# Side-chain changes at an antibody interface with a haloacid dehalogenase

The target is a haloacid dehalogenase from Candidatus Saccharibacteria: MRRLRIAVDVDDVLAENAAGVVAFSNQRWGTNLTVDDYDEHWAKMWQVDNAEVERRTAEIVSASLSAGYGHIGGALEVLEHLAQHHHLMIATSRCLQVKGDTIAWIDEHFPGIFASTAVYFSGIWDELTNDSHRATKAELMTQINADVLIDDQLKHCQAVAAHGRNALLFGDYAWNQAATLPAGVVRCTNWYEVEVAIERLASDEPA

The starting binder is an antibody Fv: VH: QVQLVQSGAEVKKPGASVKVSCKASGYTFTDLDIHWVRQAPGQGLEWMGYIITRDGKAKYNEKFRGKATMTSDTSASTAYMELSSLRSDDTAVYYCARPEIPKIGFAYWGQGTTVTVSS VL: DIVMTQSPSTLSASVGDRVTITCKASQDIGDDVAWYQQKPGKAPKLLISDATSLQSGVPSRFSGSGSGTEFTLTISSLQPDDFATYFCQQYLSYPSTFGQGTKLEIK

The site combines the target's N-terminal residues (M1, R2, R3, R5), a helix spanning E77 to H85, and the strand residue H87. Loop residues G112, I113, A115, N145 and D147 and helical residues E195 and E199 complete it. All structures and binding outcomes here are predictions, with no measurements behind them.

Binder residues are marked heavy-chain or light-chain, and numbering is sequential along each chain rather than by an antibody scheme. Each variant is compared with the template, the best design up to that point.

## 1. Light-chain Y94G

Light-chain Y94G removes an aromatic side chain from CDR-L3. Its contacts are unknown because the starting design cannot be placed reliably on the target. Under this change, predicted affinity goes down. The variant cannot be placed either, so no structural explanation is available.

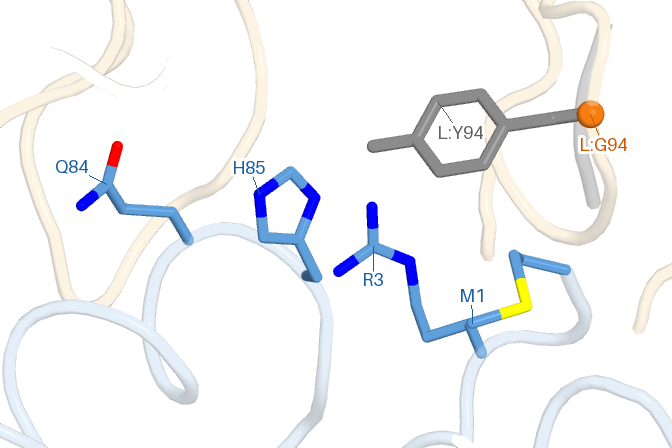
Light-chain Y94G with target M1, R3, Q84 and H85, showing the old side chain in gray, the new one in orange and target residues in blue. The close-ups each come from a single predicted structure, whose polar contacts are dashed; the text counts only contacts that most of the models share.

## 2. Heavy-chain I101V

Heavy-chain I101V shortens a CDR-H3 side chain whose partners are likewise unknown. The binder with this change is expected to bind less avidly than the template. Its position on the target remains uncertain, leaving the cause open.

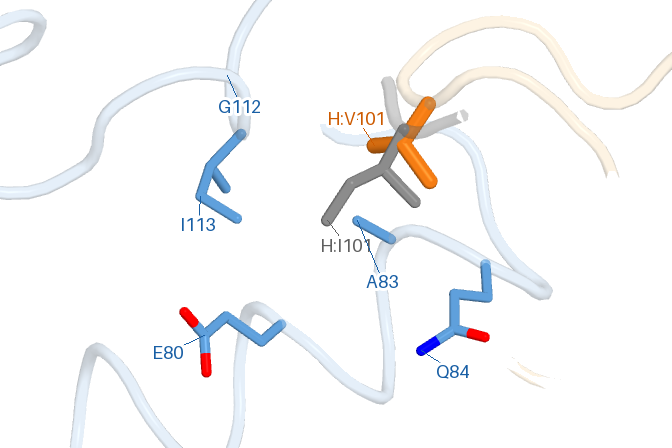
Heavy-chain I101V with target E80, A83, Q84, G112 and I113.

## 3. Light-chain G30R

Light-chain G30R puts a long, positive side chain in CDR-L1, where the glycine has no assignable contacts. The variant's predicted grip is far tighter than before, and it becomes the template.

The complex is now modelled with confidence. The arginine forms a salt bridge with target D147 and lies against target R5, which probably anchors the loop despite the like charge of nearby target R2.

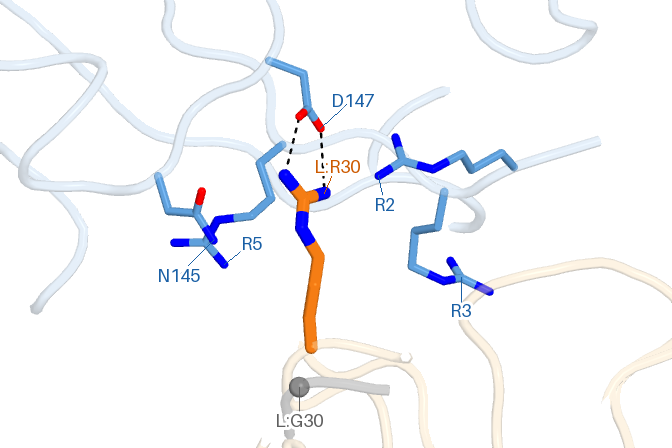
Light-chain G30R with target R2, R3, R5, N145 and D147.

## 4. Heavy-chain R54K

Heavy-chain R54K replaces a CDR-H2 arginine that hydrogen-bonds to the backbone of target E77. If this change is made, the binder is predicted to bind about equally well, and the template stays.

The lysine only grazes target E77, and elsewhere light-chain hydrogen bonds are lost while new packing appears. These shifts may cancel, with the retained positive charge still suiting an acidic neighbourhood.

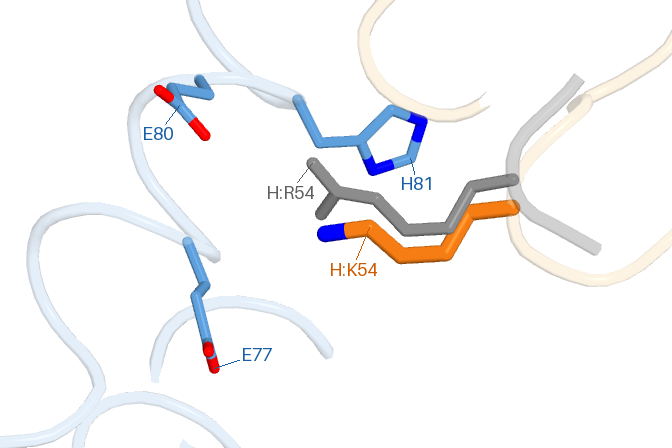
Heavy-chain R54K with target E77, E80 and H81.

## 5. Heavy-chain I104E

Heavy-chain I104E introduces an acid where the CDR-H3 isoleucine rests against target R3 and H87. In this variant, the binder's computed hold is far weaker.

No reliable binding geometry remains. Although glutamate might seem a match for target R3, losing nonpolar packing and stripping water from a carboxylate probably cost more than the attraction returns.

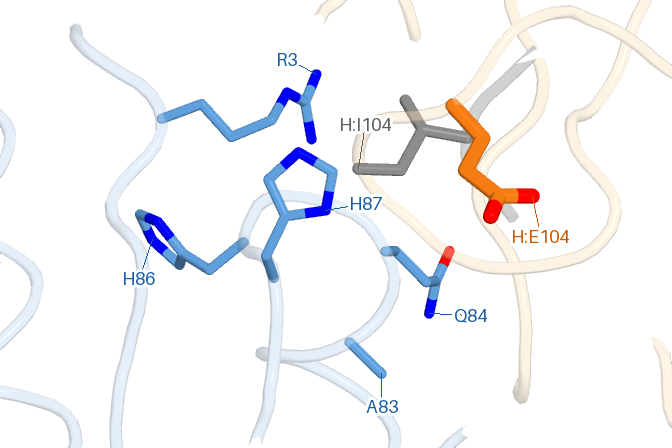
Heavy-chain I104E laid onto the template's pose, with target R3, A83, Q84, H86 and H87.

## 6. Heavy-chain I104W

Heavy-chain I104W replaces the same isoleucine, beside target R3 and H87, with a large aromatic residue. Under this change, modelled affinity goes down.

The tryptophan touches target R3 and Q84 through H87, and hydrogen-bonds to the Q84 backbone. However, heavy-chain L32 and D33 lose their contacts with target Q84, suggesting that the added bulk displaces CDR-H1.

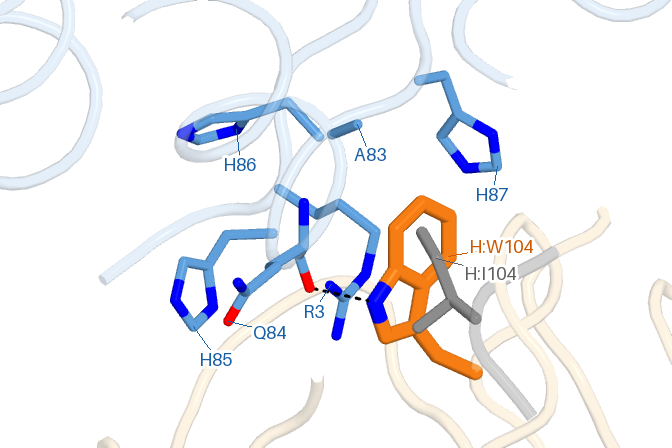
Heavy-chain I104W with target R3 and A83 through H87.

## 7. Heavy-chain D33L and I104H

Heavy-chain D33L replaces an aspartate that hydrogen-bonds to target H85 and, through its backbone, to Q84. Heavy-chain I104H alters the contact with target R3 and H87. The binder with both is expected to bind far less avidly than the template.

The model no longer settles on a pose. Losing a polar partner for target H85 or losing aliphatic packing could be responsible, but the effects cannot be separated.

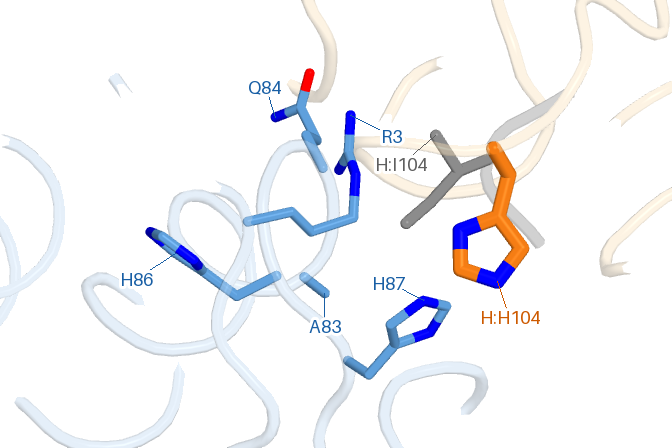
Heavy-chain I104H laid onto the template's pose, with target R3, A83, Q84, H86 and H87.

## 8. Heavy-chain P102M

Heavy-chain P102M replaces a CDR-H3 proline that touches target A115. The variant's predicted grip is looser than before.

The methionine spreads across target G112 to A115, but heavy-chain I101 leaves target A83 and Q84, and light-chain D32 loses its bond to target H87. Proline's rigidity may hold the loop in a shape that serves its neighbours.

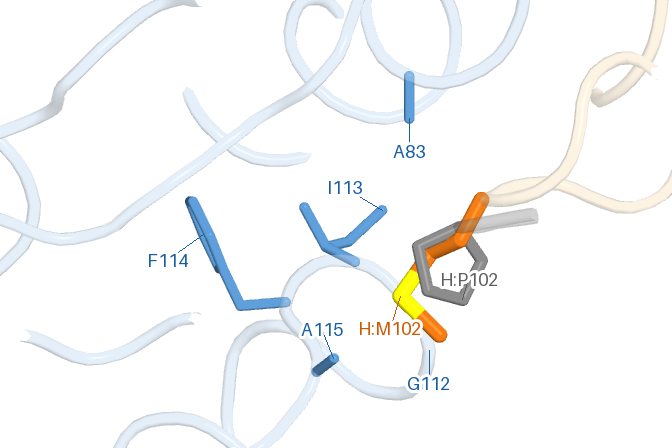
Heavy-chain P102M with target A83 and G112 through A115.

## 9. Light-chain D32E

Light-chain D32E lengthens a CDR-L1 acid that hydrogen-bonds to target H87. If this change is made, the binder is predicted to bind far worse.

The glutamate keeps that bond and also touches target R3, while heavy-chain K59 gains a salt bridge with target E199. These contacts do not explain the loss.

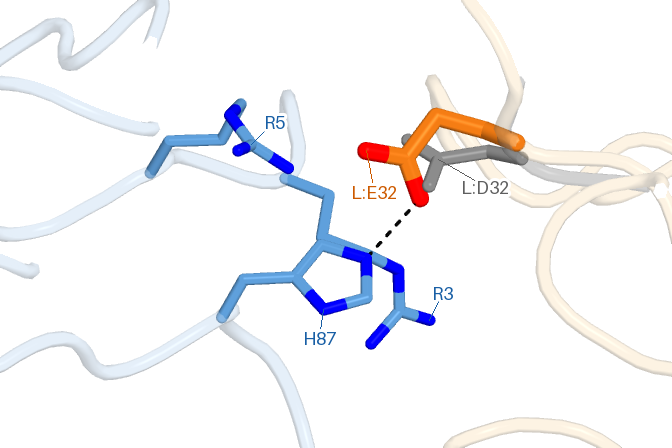
Light-chain D32E with target R3, R5 and H87.

## 10. Heavy-chain L32Y

Heavy-chain L32Y places a ring where the CDR-H1 leucine meets target Q84. In this variant, the binder's modelled hold is stronger, and the change is carried forward.

The tyrosine still meets target Q84. Heavy-chain D33 gains a hydrogen bond to target H81, and heavy-chain P99 and I101 reach target Q84 and E80, respectively. The ring may seat the heavy chain better along the helix, outweighing contacts lost with target R3, H87 and A115.

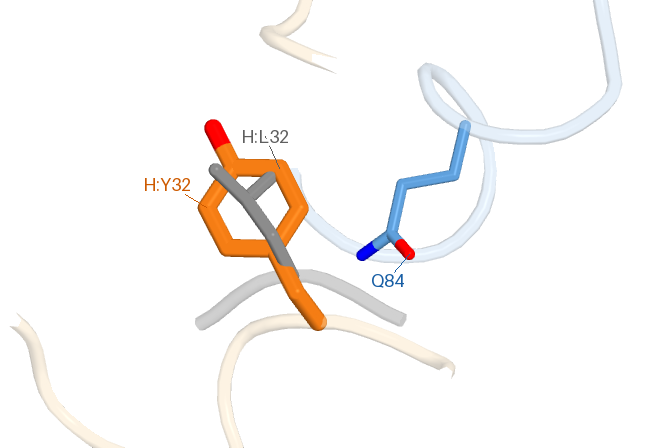
Heavy-chain L32Y with target Q84.

## 11. Heavy-chain P99I and light-chain Y91S

Heavy-chain P99I replaces a proline lying against target Q84, and light-chain Y91S a tyrosine lying against target R3. Under these changes, predicted affinity goes up, and both enter the template.

The isoleucine keeps the contact with target Q84, and the serine backbone hydrogen-bonds to target R3. Light-chain D32 regains its bond to target H87, though CDR-H3 gives up some packing on the helix. The pair may let the light chain settle more favorably, but neither change can be credited alone.

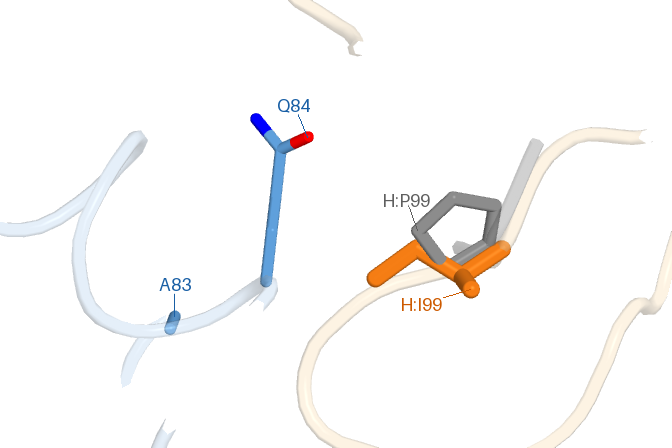
Heavy-chain P99I with target A83 and Q84.

## 12. Heavy-chain I99R

Heavy-chain I99R exchanges the isoleucine against target Q84 for a longer, charged residue. The binder with this change is expected to bind less avidly than the template.

The arginine hydrogen-bonds to the target Q84 backbone. Light-chain D32 and D50 gain salt bridges with target R3, while light-chain hydrogen bonds to target H87 and R3 disappear. A compact nonpolar residue probably fits here with less rearrangement.

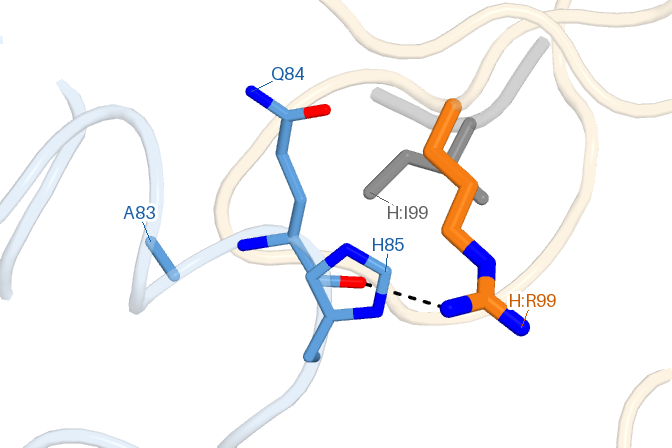
Heavy-chain I99R with target A83, Q84 and H85.

## 13. Heavy-chain I104Y and light-chain R30W

Heavy-chain I104Y enlarges a residue touching target R3. Light-chain R30W replaces the arginine that pairs with target D147 and rests on R5. The variant's computed grip is far looser than before.

The tyrosine contacts target R3, H86 and H87, bonding to both histidine backbones. The tryptophan lies against target R5 and N145 but cannot form the salt bridge. That loss is a plausible cause, although bulk at heavy-chain 104 may contribute.

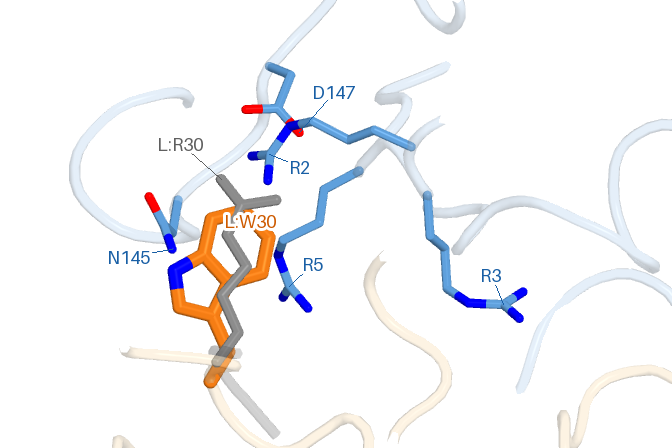
Light-chain R30W with target R2, R3, R5, N145 and D147.

## 14. Heavy-chain Y32F

Heavy-chain Y32F removes the hydroxyl from the tyrosine against target Q84. If this change is made, the binder is predicted to bind about equally well, and the template keeps tyrosine. Phenylalanine makes the same contact, suggesting that the ring matters more than the hydroxyl.

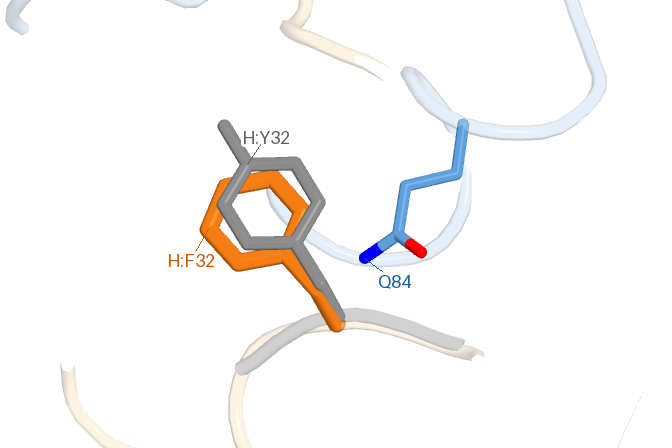
Heavy-chain Y32F with target Q84.

## 15. Light-chain D32G and D50N

Light-chain D32G removes the side chain bonded to target H87, while light-chain D50N neutralizes a CDR-L2 residue that only brushes that histidine. In this variant, the binder's predicted hold is far weaker.

The complex can no longer be modelled reliably. Removing negative charge near the target's basic N-terminus may be the cause, but neither change is tested alone.

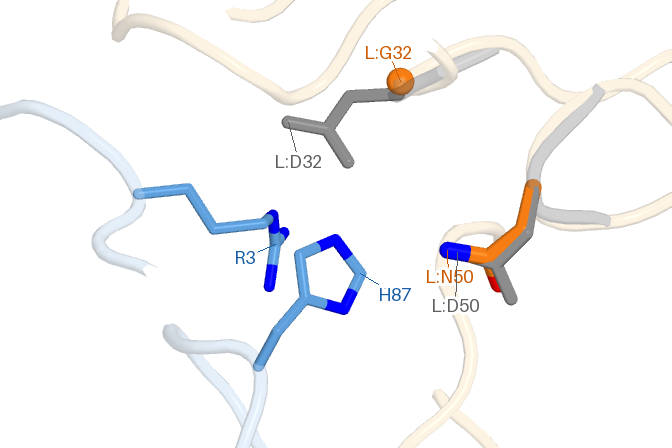
Light-chain D32G and D50N laid onto the template's pose, with target R3 and H87.

## The resulting design and the target's preferences

Variant 11 is the best overall and is predicted to bind far better than the start. It carries heavy-chain L32Y and P99I with light-chain G30R and Y91S.

Its sequence is: VH: QVQLVQSGAEVKKPGASVKVSCKASGYTFTDYDIHWVRQAPGQGLEWMGYIITRDGKAKYNEKFRGKATMTSDTSASTAYMELSSLRSDDTAVYYCARIEIPKIGFAYWGQGTTVTVSS VL: DIVMTQSPSTLSASVGDRVTITCKASQDIRDDVAWYQQKPGKAPKLLISDATSLQSGVPSRFSGSGSGTEFTLTISSLQPDDFATYFCQQSLSYPSTFGQGTKLEIK

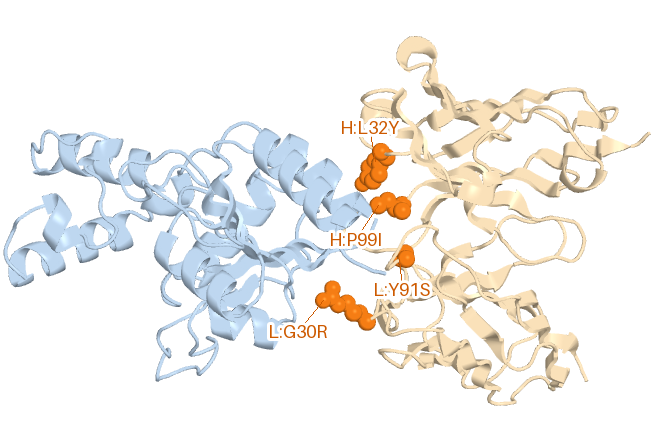
The whole final complex, with the target in pale blue, the binder in pale orange and side chains that differ from the start as orange spheres.

On the light-chain side, the predictions most clearly favor arginine at position 30, within reach of target D147. They also favor aspartate at light-chain 32 beside target H87, where even glutamate fares badly. The backbones of light-chain S91, L92 and Y94 bond to the target's N-terminal segment, and the tyrosine also engages target H85.

Around target Q84, the predictions favor an aromatic ring at heavy-chain 32 and isoleucine at heavy-chain 99 and 101. Proline is preferred at heavy-chain 102, and isoleucine at heavy-chain 104 beside target R3. Heavy-chain 54 accepts arginine or lysine near target E77. Heavy-chain D33 and Y50 contact target H85, and heavy-chain K59 pairs with target E199, although no variant isolates their contributions.

The predictions argue against charge at heavy-chain 99 or 104, extra bulk at heavy-chain 102 or 104, and removing the acids at light-chain 32 and 50 together. A larger side chain can touch more of this target and still lower predicted affinity, so each new contact has to be weighed against those lost elsewhere.